# Editing an antibody against UPF0235 protein Ctha_0036

The target is the bacterial UPF0235 protein Ctha_0036: MISCSEKNGAVDFSVRLQPRASKNEIVGEYDGALKIRIAAPPVENAANKACIEFLAKTFGIAKSQVEILSGDTSRNKLIRIYGIDKTTLLAKFYSKS

The starting antibody Fv, with heavy and light chains each numbered sequentially: VH: EVQLVESGGGLIQPGGSLRLSCAASGFTISNFNMSWVRQAPGKGLEWVSVIQVVGGTKYADSVKGRFTISRDNSKNTLYLQMSSLRAEDTAVYYCARFGDGDGNYWGQGTMVTVSS VL: DIQMTQSPFTLSASVGDRVTITCRASQSVRKILNWYQQKPGKAPKLLIYAASNLQSGVPSRFSGSESGTDFTLTISSLQPEDFATYYCQQFARPPFTFGQGTKVEIK

In silico complex, binder last:
């Protein structure tokens, strides 16, 4: 299950990026992190930008509502998304059948 | 070339019902959070409701239980079903997509007047 | 709920004046704050997004800044077309609240 915590109208959760993919997609979870394939080269700025854009699109929100809290130089990142709660995040990834 | 066009406003008696529509073009409405905002004559902007891609619907306390936001993706149209209308619901109603510079759009509004 | 306290409510100014309008958020909204201009009978027009970014097509005399939960819209030299009402808005979390508005009038 994805590890996440709720703070002041936002939700924090971990992602693990897989760069050099042919498309952006959620591919599962690993050790509490959401695994995301990113169609970007394995350079920090490109991968980070693509991650923010993909998450904003996934939730139908502005890019400014997605923040990388830590892991700017790492495939493992802590993400904050504003405007949703923990229940909503978990429902997005687990209850759709 | 993005447009949001509201319709369905008019004069209604207290306790009545109206459905507002917002036809969207230039983007797919189901991919974005969409809001209604109202402005009473001579007053400020008040957020009314949002339908979210993830997280369902949210409402201002002033309209909870009386208004329902929805959308029809096949028509690319947002709706606001209003019931148990009150005089204080009198306003111009805008549909809007909130966002950064390349994702912020407003319609021109539709007027709802609630008067006996 | 996040309250947006906007000041002043009304501002009288002359063409050429420097105008400053402030919003204070009751809780952190980070940079998820927009500034709008509205003229009578018109929908709000986006001026500044993400607290400090100038919207395409908006004159460079408009600027936005932030310090913590305090946000400022500045017009460096007021022009005749700038007489309007200005609103801040947070959309960090529902309800997506607006400031009460600042009407900028001819002195």
């Amino acid at each position: 299950m994805i590890s996440c915590s709720e703070k002041n109208g936002a939700v924090d959760f971990s992602v693990r990026l897989q760069p050099r993919a042919s498309k952006n997609e959620i591919v599962g979870e690993y050790d509490g992190a959401l695994k995301i394939r990113i169609a970007a080269p394995p350079v920090e700025n490109a991968a980070n930008k693509a991650c923010i854009e993909f998450l904003a699109k996934t939730f139908g929100i502005a890019k400014s509502q997605v923040e990388i809290l830590s892991g700017d130089t790492s495939r493992n990142k802590l993400i904050r998304i504003y405007g949703i709660d923990k229940t909503t995040l978990l429902a997005k990834f687990y209850s759709k059948s | 070339e993005v447009q949001l066009v509201e319709s369905g406003g008019g004069l209604i008696q207290p306790g009545g019902s109206l459905r507002l529509s917002c036809a969207a073009s230039g983007f797919t409405i189901s991919n974005f959070n969409m809001s209604w905002v109202r402005q009473a004559p001579g007053k400020g902007l008040e957020w009314v409701s949002v339908i979210q891609v993830v997280g369902g619907t949210k409402y201002a306390d002033s309209v909870k239980g009386r208004f329902t936001i929805s959308r029809d993706n096949s028509k690319n149209t947002l709706y606001l079903q209003m019931s148990s209308l009150r005089a204080e619901d009198t306003a111009v109603y805008y549909c809007a997509r909130f966002g950064d510079g390349d994702g912020n759009y407003w319609g021109q509004g539709t007027m709802v007047t609630v008067s006996s | 709920d996040i309250q947006m306290t906007q000041s002043p409510f009304t501002l009288s100014a002359s063409v050429g004046d420097r105008v400053t309008i402030t919003c204070r958020a009751s809780q952190s909204v980070r940079k998820i704050l927009n500034w709008y201009q509205q003229k009578p009978g018109k929908a709000p027009k986006l001026l500044i997004y993400a607290a400090s970014n100038l919207q395409s097509g908006v004159p460079s005399r408009f600027s936005g800044s932030e310090s913590g939960t305090d946000f400022t819209l500045t017009i460096s030299s007021l022009q005749p077309e700038d007489f309007a009402t200005y609103y801040c808005q947070q959309f960090a979390r529902p309800p997506f609240t607006f400031g009460q508005g600042t009407k900028v009038e001819i002195k």

Every structure and outcome here is a computed prediction, and no binding has been measured.

1. The first candidate is heavy N31S + G99Y + D100E + light R30M. Heavy N31 grazes target K57 and G60, heavy G99 grazes target A62, heavy D100 hydrogen-bonds to target S64, and light R30 forms a salt bridge with target E67. Is this bad news for predicted binding? Yes, very bad news. The antibody can no longer be placed reliably. Crowding from the tyrosine or disrupted polar contacts could be responsible, but no edit can be singled out.

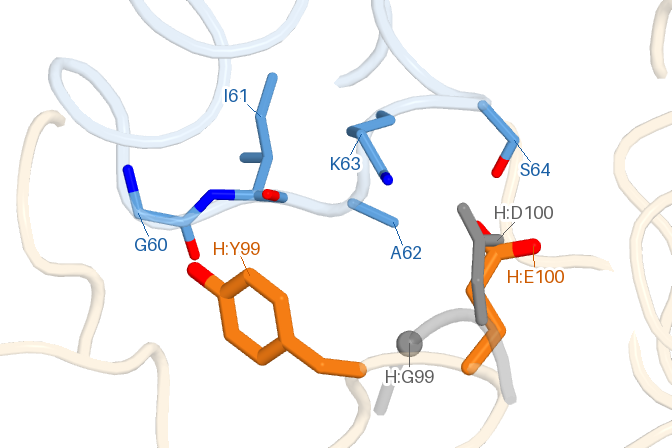
Heavy D100E + G99Y overlaid on the starting pose near target G60 to S64, with old side chains gray, new ones orange and target residues blue. Only one of the repeated predictions is pictured each time, with dashes for its possible hydrogen bonds; some don't hold up in repeat predictions, and the text doesn't count them.

2. In heavy D102N + light P94T, the original aspartate brushes target K63 and the proline rests against target G83. Is this candidate predicted to bind more tightly than the current lead, still the starting design? No, less tightly. Neither replacement keeps a consistent contact. Losing the negative charge near the lysine, the proline's fit, or both may explain it.

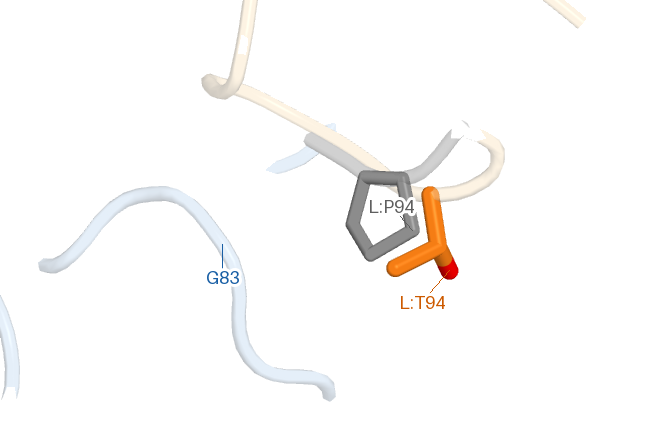
Light P94T beside target G83.

3. Consider heavy G55S + D100Y + light I32L + A92L. Heavy G55 skims target T88, and heavy D100 bonds to target S64. Light I32 lies against target S64, Q65 and Y82, while light A92 shares a backbone hydrogen bond with target G83. How do the edits alter modelled recognition? It worsens greatly, and no dependable binding arrangement emerges. Larger side chains may not fit where the short aspartate and alanine make close hydrogen bonds.

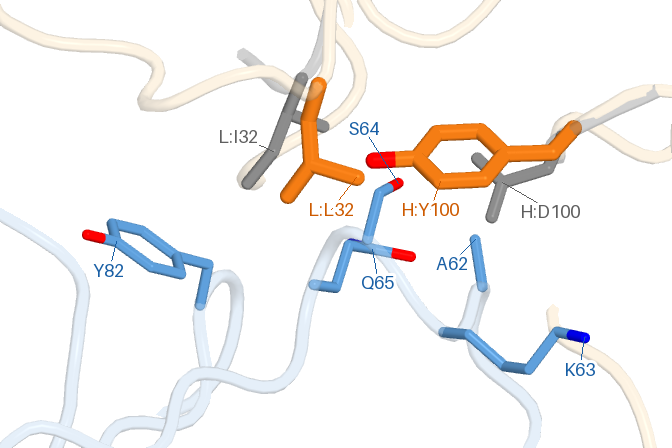
Heavy D100Y + light I32L overlaid on the starting pose near target A62 to Q65 and Y82.

4. Heavy F32L changes a CDR-H1 residue in faint contact with target G60. Claim: this candidate and the current lead are predicted to bind about equally. True or false? False; the candidate is expected to bind worse. Leucine keeps the faint contact, and heavy N33 and R97 gain hydrogen bonds to the backbones of target F59 and I61, respectively. These contacts do not explain the decline.

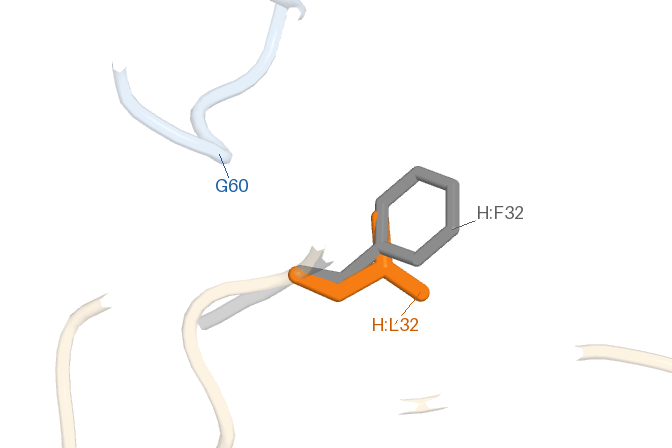
Heavy F32L beside target G60.

5. Light A92W + P94G changes CDR-L3 where it meets target G83, through the alanine's backbone hydrogen bond and the proline's packing. May I ask whether this is bad news for predicted binding? Yes, and badly so. No trustworthy placement is found. A bulky tryptophan and a flexible glycine may together unsettle the loop that presents this backbone to the target.

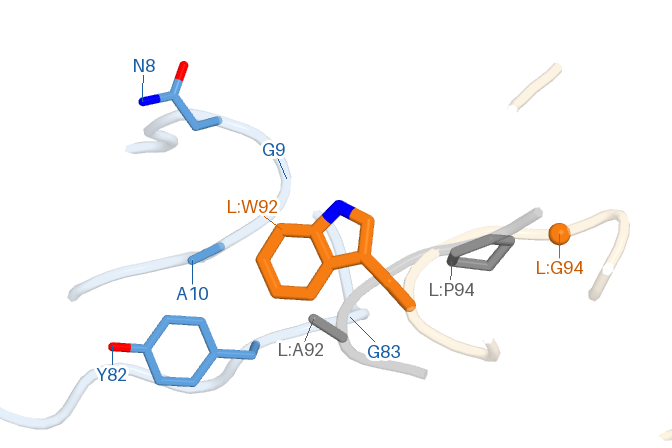
Light A92W + P94G near target N8, G9, Y82 and G83.

6. Heavy V53K + G56F alters CDR-H2, where the valine sits against target F59 and G60 and the glycine has no lasting contact. Does the modelled candidate bind more tightly than the current lead? Yes, more tightly by prediction, and both edits are carried forward. Heavy F56 covers target T87, T88 and A91. Heavy K53 bonds to the backbone of target K57, though it approaches the like charge of target K92. Heavy Q52 also gains a hydrogen bond to target T88. The ring plausibly helps by burying helix surface, but its share is not isolated.

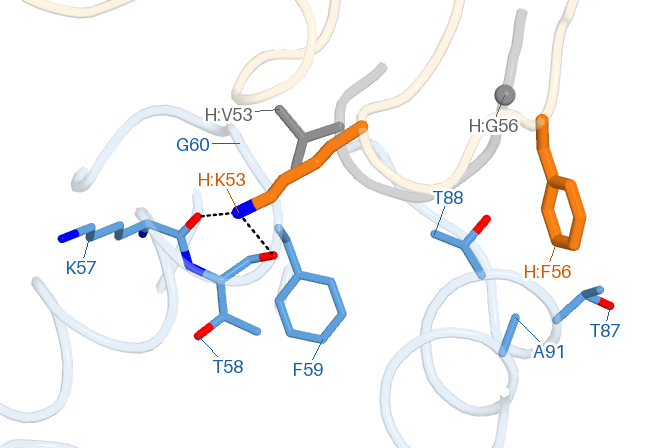
Heavy V53K + G56F with target K57 to G60, T87, T88 and A91.

7. Heavy N33Q lengthens a CDR-H1 residue whose backbone hydrogen-bonds to that of target G60. How does this alter predicted recognition? Recognition improves, and the edit joins the current lead. Glutamine preserves the backbone bond and adds packing against target I61. Its extra methylene probably supplies the reach while keeping the polar amide.

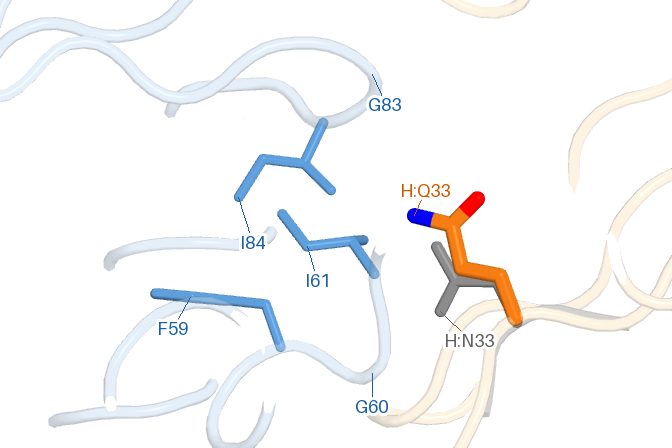
Heavy N33Q among target F59, G60, I61, G83 and I84.

8. Take heavy N31L + K53E + V54T + D100S. The asparagine grazes target K57 and G60, the lysine bonds to target K57's backbone, the valine leans on target K92, and the aspartate bonds to target K63 and S64. Claim: predicted binding about matches the current lead's. True or false? False; it is far worse. With no reliable complex to inspect, the cause is uncertain, though shortening heavy D100 and removing its charge could forfeit its hydrogen bonds.

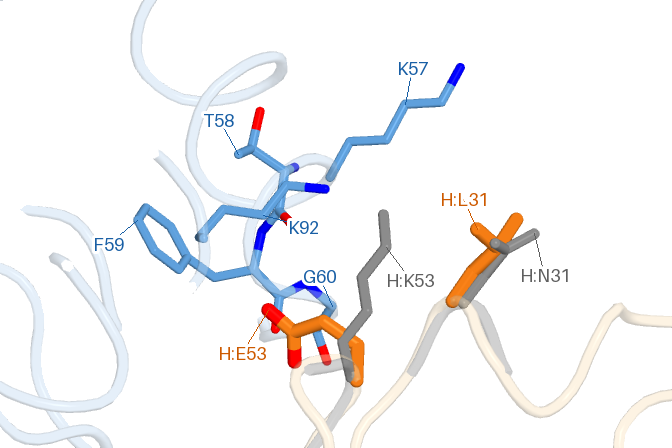
Heavy K53E + N31L overlaid on the earlier design's pose near target K57 to G60 and K92.

9. In heavy D100T + light R30Q + I32V + P94S, the aspartate bonds to target K63 and S64, and the arginine pairs with target E67. The isoleucine contacts target S64, Q65 and Y82, and the proline meets target G83. Is this bad news for modelled binding? Yes, severely so. The antibody's position becomes uncertain. Trimming several contacting side chains at once probably removes too much support.

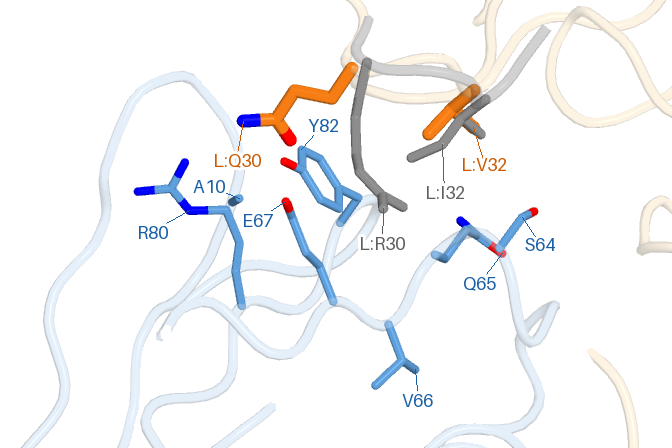
Light R30Q + I32V overlaid on the earlier design's pose near target S64, Q65, E67 and Y82.

10. Now consider heavy F32L + K53V + G55D + light P94L. Heavy F32 rests on target G60, heavy K53 bonds to target K57 near target K92, heavy G55 has no regular partner, and light P94 meets target G83. Is tighter binding predicted than for the current lead? Yes, and all these edits are kept. Restored heavy V53 nestles against target F59 and K92. The leucines keep the old partners, light L94 only faintly, and heavy D55 makes no stable contact. Heavy Q52 shifts from target T88 to target G83 and I84, while heavy K58 bonds to target T88. Relief of repulsion between lysines may contribute, but the credit cannot be divided; heavy F32L alone is unfavorable in the starting design.

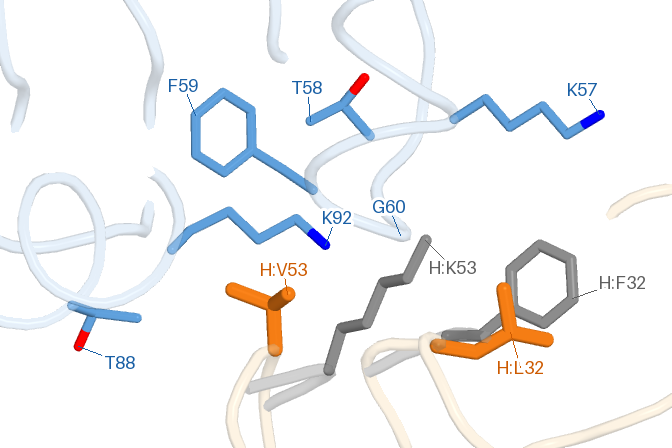
Heavy K53V + F32L with target K57 to G60, T88 and K92.

11. Heavy L32Y + light F96L replaces a leucine lying on target G60 and a phenylalanine that just reaches target G83. What happens to predicted recognition? It worsens. Tyrosine keeps the packing, but light L96 falls out of steady contact. Heavy Q52 trades its bond to target G83 for one to target T88, and heavy V53 loses its packing with target K92. The light-chain ring may support the neighboring interface indirectly, although the tyrosine could also be responsible.

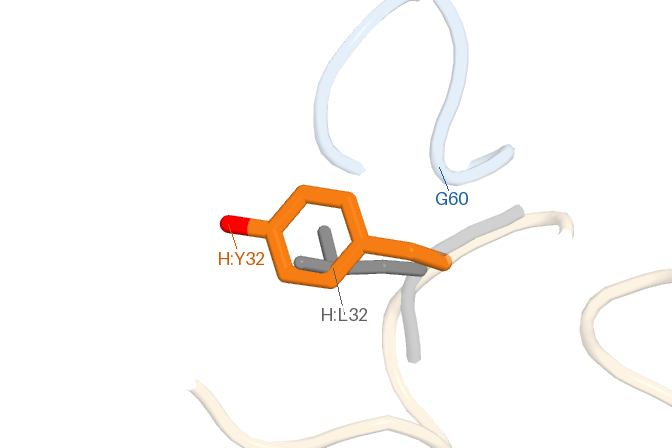
Heavy L32Y beside target G60.

12. In heavy L32I + light I32Y + L94V + F96W, heavy L32 contacts target G60, light I32 fits against target S64, Q65 and Y82, and light L94 and F96 brush target G83. Claim: modelled binding about equals the current lead's. True or false? False; it is much worse. Light Y32 hydrogen-bonds to target E67, but light R30 loses its packing with target E67 and Y82 and approaches the positive target R80. The larger tyrosine may displace its neighbor, costing more than the new bond returns.

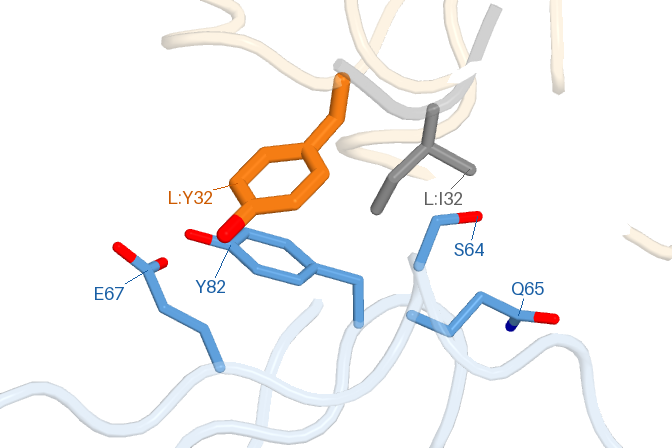
Light I32Y with target S64, Q65, E67 and Y82.

13. Heavy N31D + V54G changes an asparagine that now bonds to the backbones of target K57 and T58, and a valine lying against target A91 and K92. Might this be bad news for predicted binding? No, neither good nor bad, so the current lead stays. Heavy D31 only grazes target F59, G60 and K92, and heavy G54 has no persistent contact. The lost contacts may be dispensable, or attraction between the aspartate and target K92 may offset them.

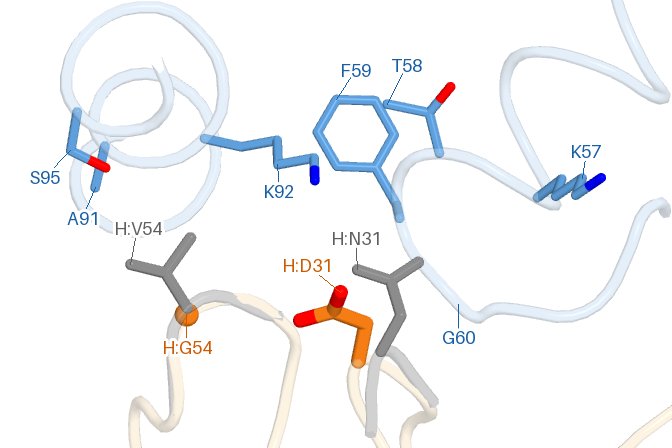
Heavy N31D + V54G near target K57 to G60, A91 and K92.

14. Light A92F + F96E edits the alanine that bonds to target G83's backbone and the phenylalanine that skims the same residue. Is this candidate expected to bind more tightly than the current lead? No, far less tightly. Light F92 keeps the backbone bond and adds packing with target Y82, but light E96 finds no steady partner. Heavy Q52 loses its packing with target I84, and heavy K58 its bond to target T88. An unpaired charge near the junction of the antibody chains could be costly, as could bulk at light 92.

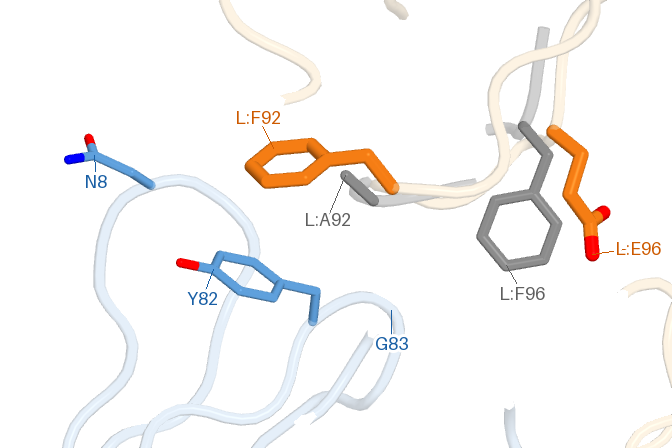
Light A92F + F96E near target N8, Y82 and G83.

15. In light F91R + L94E, the phenylalanine lies against target A62 and Q65 and bonds to the latter through its backbone, while the leucine brushes target G83. How does modelled recognition change? It worsens. Light R91 adds a hydrogen bond to target Q65 but gives up the ring's packing, and light E94 sits near the negative target D85. Lost packing and charge repulsion probably outweigh the added bond.

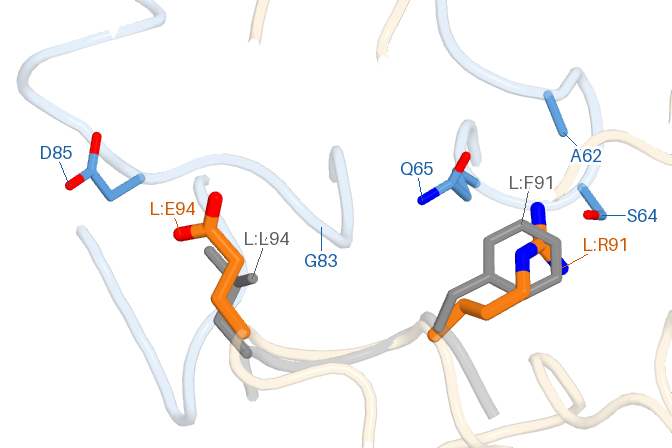
Light F91R + L94E with target A62, Q65, G83 and D85.

16. Take heavy F56L + light I32G + A50G + R93D. Heavy F56 covers target T87, T88 and A91, and light I32 meets target S64, Q65 and Y82. Light A50 grazes target S64, and light R93 lies along target N8 and G9, bonding to the former's backbone. Claim: predicted binding stays about level. True or false? False; it falls. Heavy L56 no longer packs against target A91, the glycines make little or no contact, and light D93 keeps only target G9. The smaller residues seem to leave too much surface uncovered.

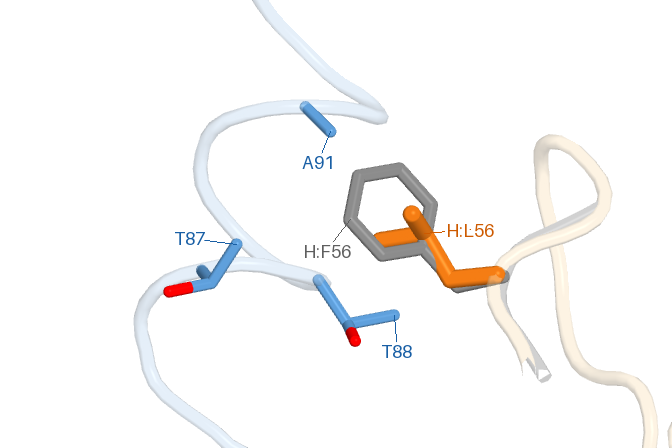
Heavy F56L beside target T87, T88 and A91.

17. Light R30Y replaces the CDR-L1 arginine that lies across target E67 and Y82 and forms a salt bridge with the glutamate. Is this bad news for predicted binding? No, neither good nor bad, and the edit is not kept. Tyrosine covers the same residues, and light A92 gains packing with target Y82. The salt bridge thus appears replaceable when a large side chain maintains the packing.

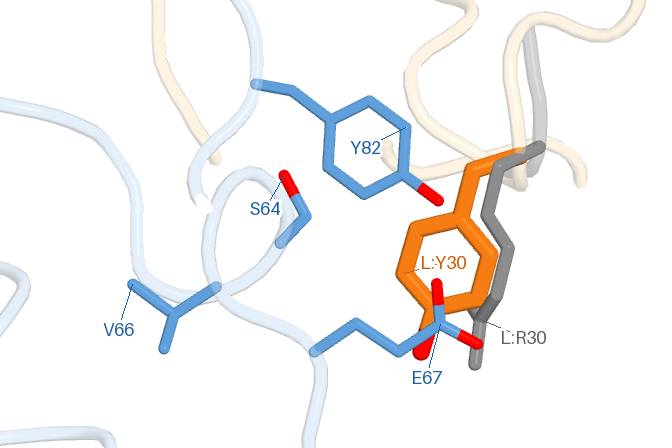
Light R30Y with target S64, V66, E67 and Y82.

18. Light F91K + A92L changes the ring against target A62 and Q65 and the alanine bonded to target G83. Does the prediction show tighter binding than for the current lead? No, much weaker. Light K91 scarcely reaches its partners and loses the backbone bond to target Q65. Light L92 keeps its own bond and meets target Y82, but heavy Q52 loses its hold on target G83 and I84. Removing the ring while enlarging its neighbor may shift the whole antibody.

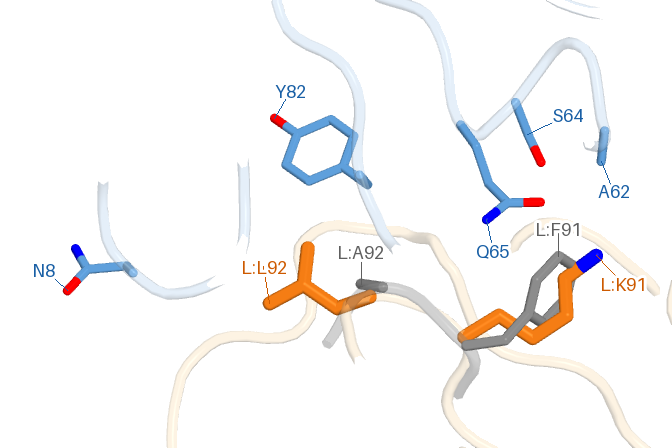
Light F91K + A92L near target N8, A62, Q65 and Y82.

The best design overall is candidate 10, which carries heavy F32L + N33Q + G55D + G56F + light P94L relative to the start. Its interface is confidently modelled, and it is predicted to bind far better than the starting design.

Its sequence: VH: EVQLVESGGGLIQPGGSLRLSCAASGFTISNLQMSWVRQAPGKGLEWVSVIQVVDFTKYADSVKGRFTISRDNSKNTLYLQMSSLRAEDTAVYYCARFGDGDGNYWGQGTMVTVSS VL: DIQMTQSPFTLSASVGDRVTITCRASQSVRKILNWYQQKPGKAPKLLIYAASNLQSGVPSRFSGSESGTDFTLTISSLQPEDFATYYCQQFARLPFTFGQGTKVEIK

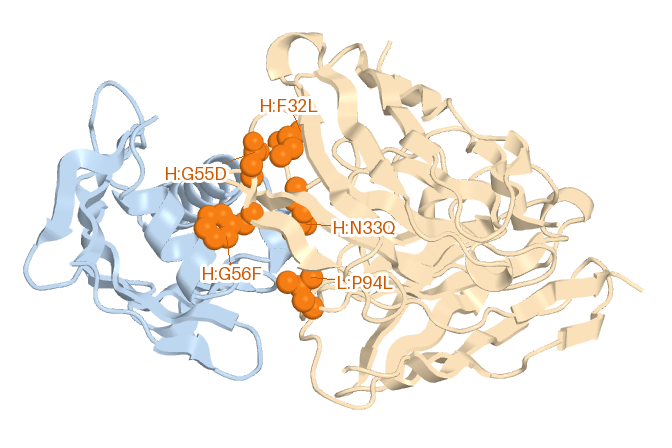
The whole final complex, with the target pale blue, the binder pale orange and side chains that differ from the start as orange spheres.

The predictions favor a binder that hydrogen-bonds to the target's exposed backbone and packs closely around those bonds. Heavy Q33 pairs with target G60 and reaches target I61, and this glutamine is the only gain isolated by a single edit. Heavy Q52 and light A92 hold target G83. Along the target helix bearing T87, T88, A91 and K92, the favored design has an aromatic ring at heavy 56 and compact valines at heavy 53 and 54, the latter apparently less essential. Heavy K58 supplies a positive partner for target D85.

On the light chain, the predictions favor phenylalanine at 91 against target A62 and Q65, isoleucine at 32 against target S64, Q65 and Y82, and arginine at 93 beside target N8 and G9. Light 30 accepts arginine or tyrosine over target E67 and Y82.

They disfavor enlarging light A92, putting a charge at light 91, placing an acid at light 94 near target D85, and replacing light I32, light F96 or heavy D100, although the last two are not among the final design's main contacts. These cautions all come from combined edits, so none is established for a position alone.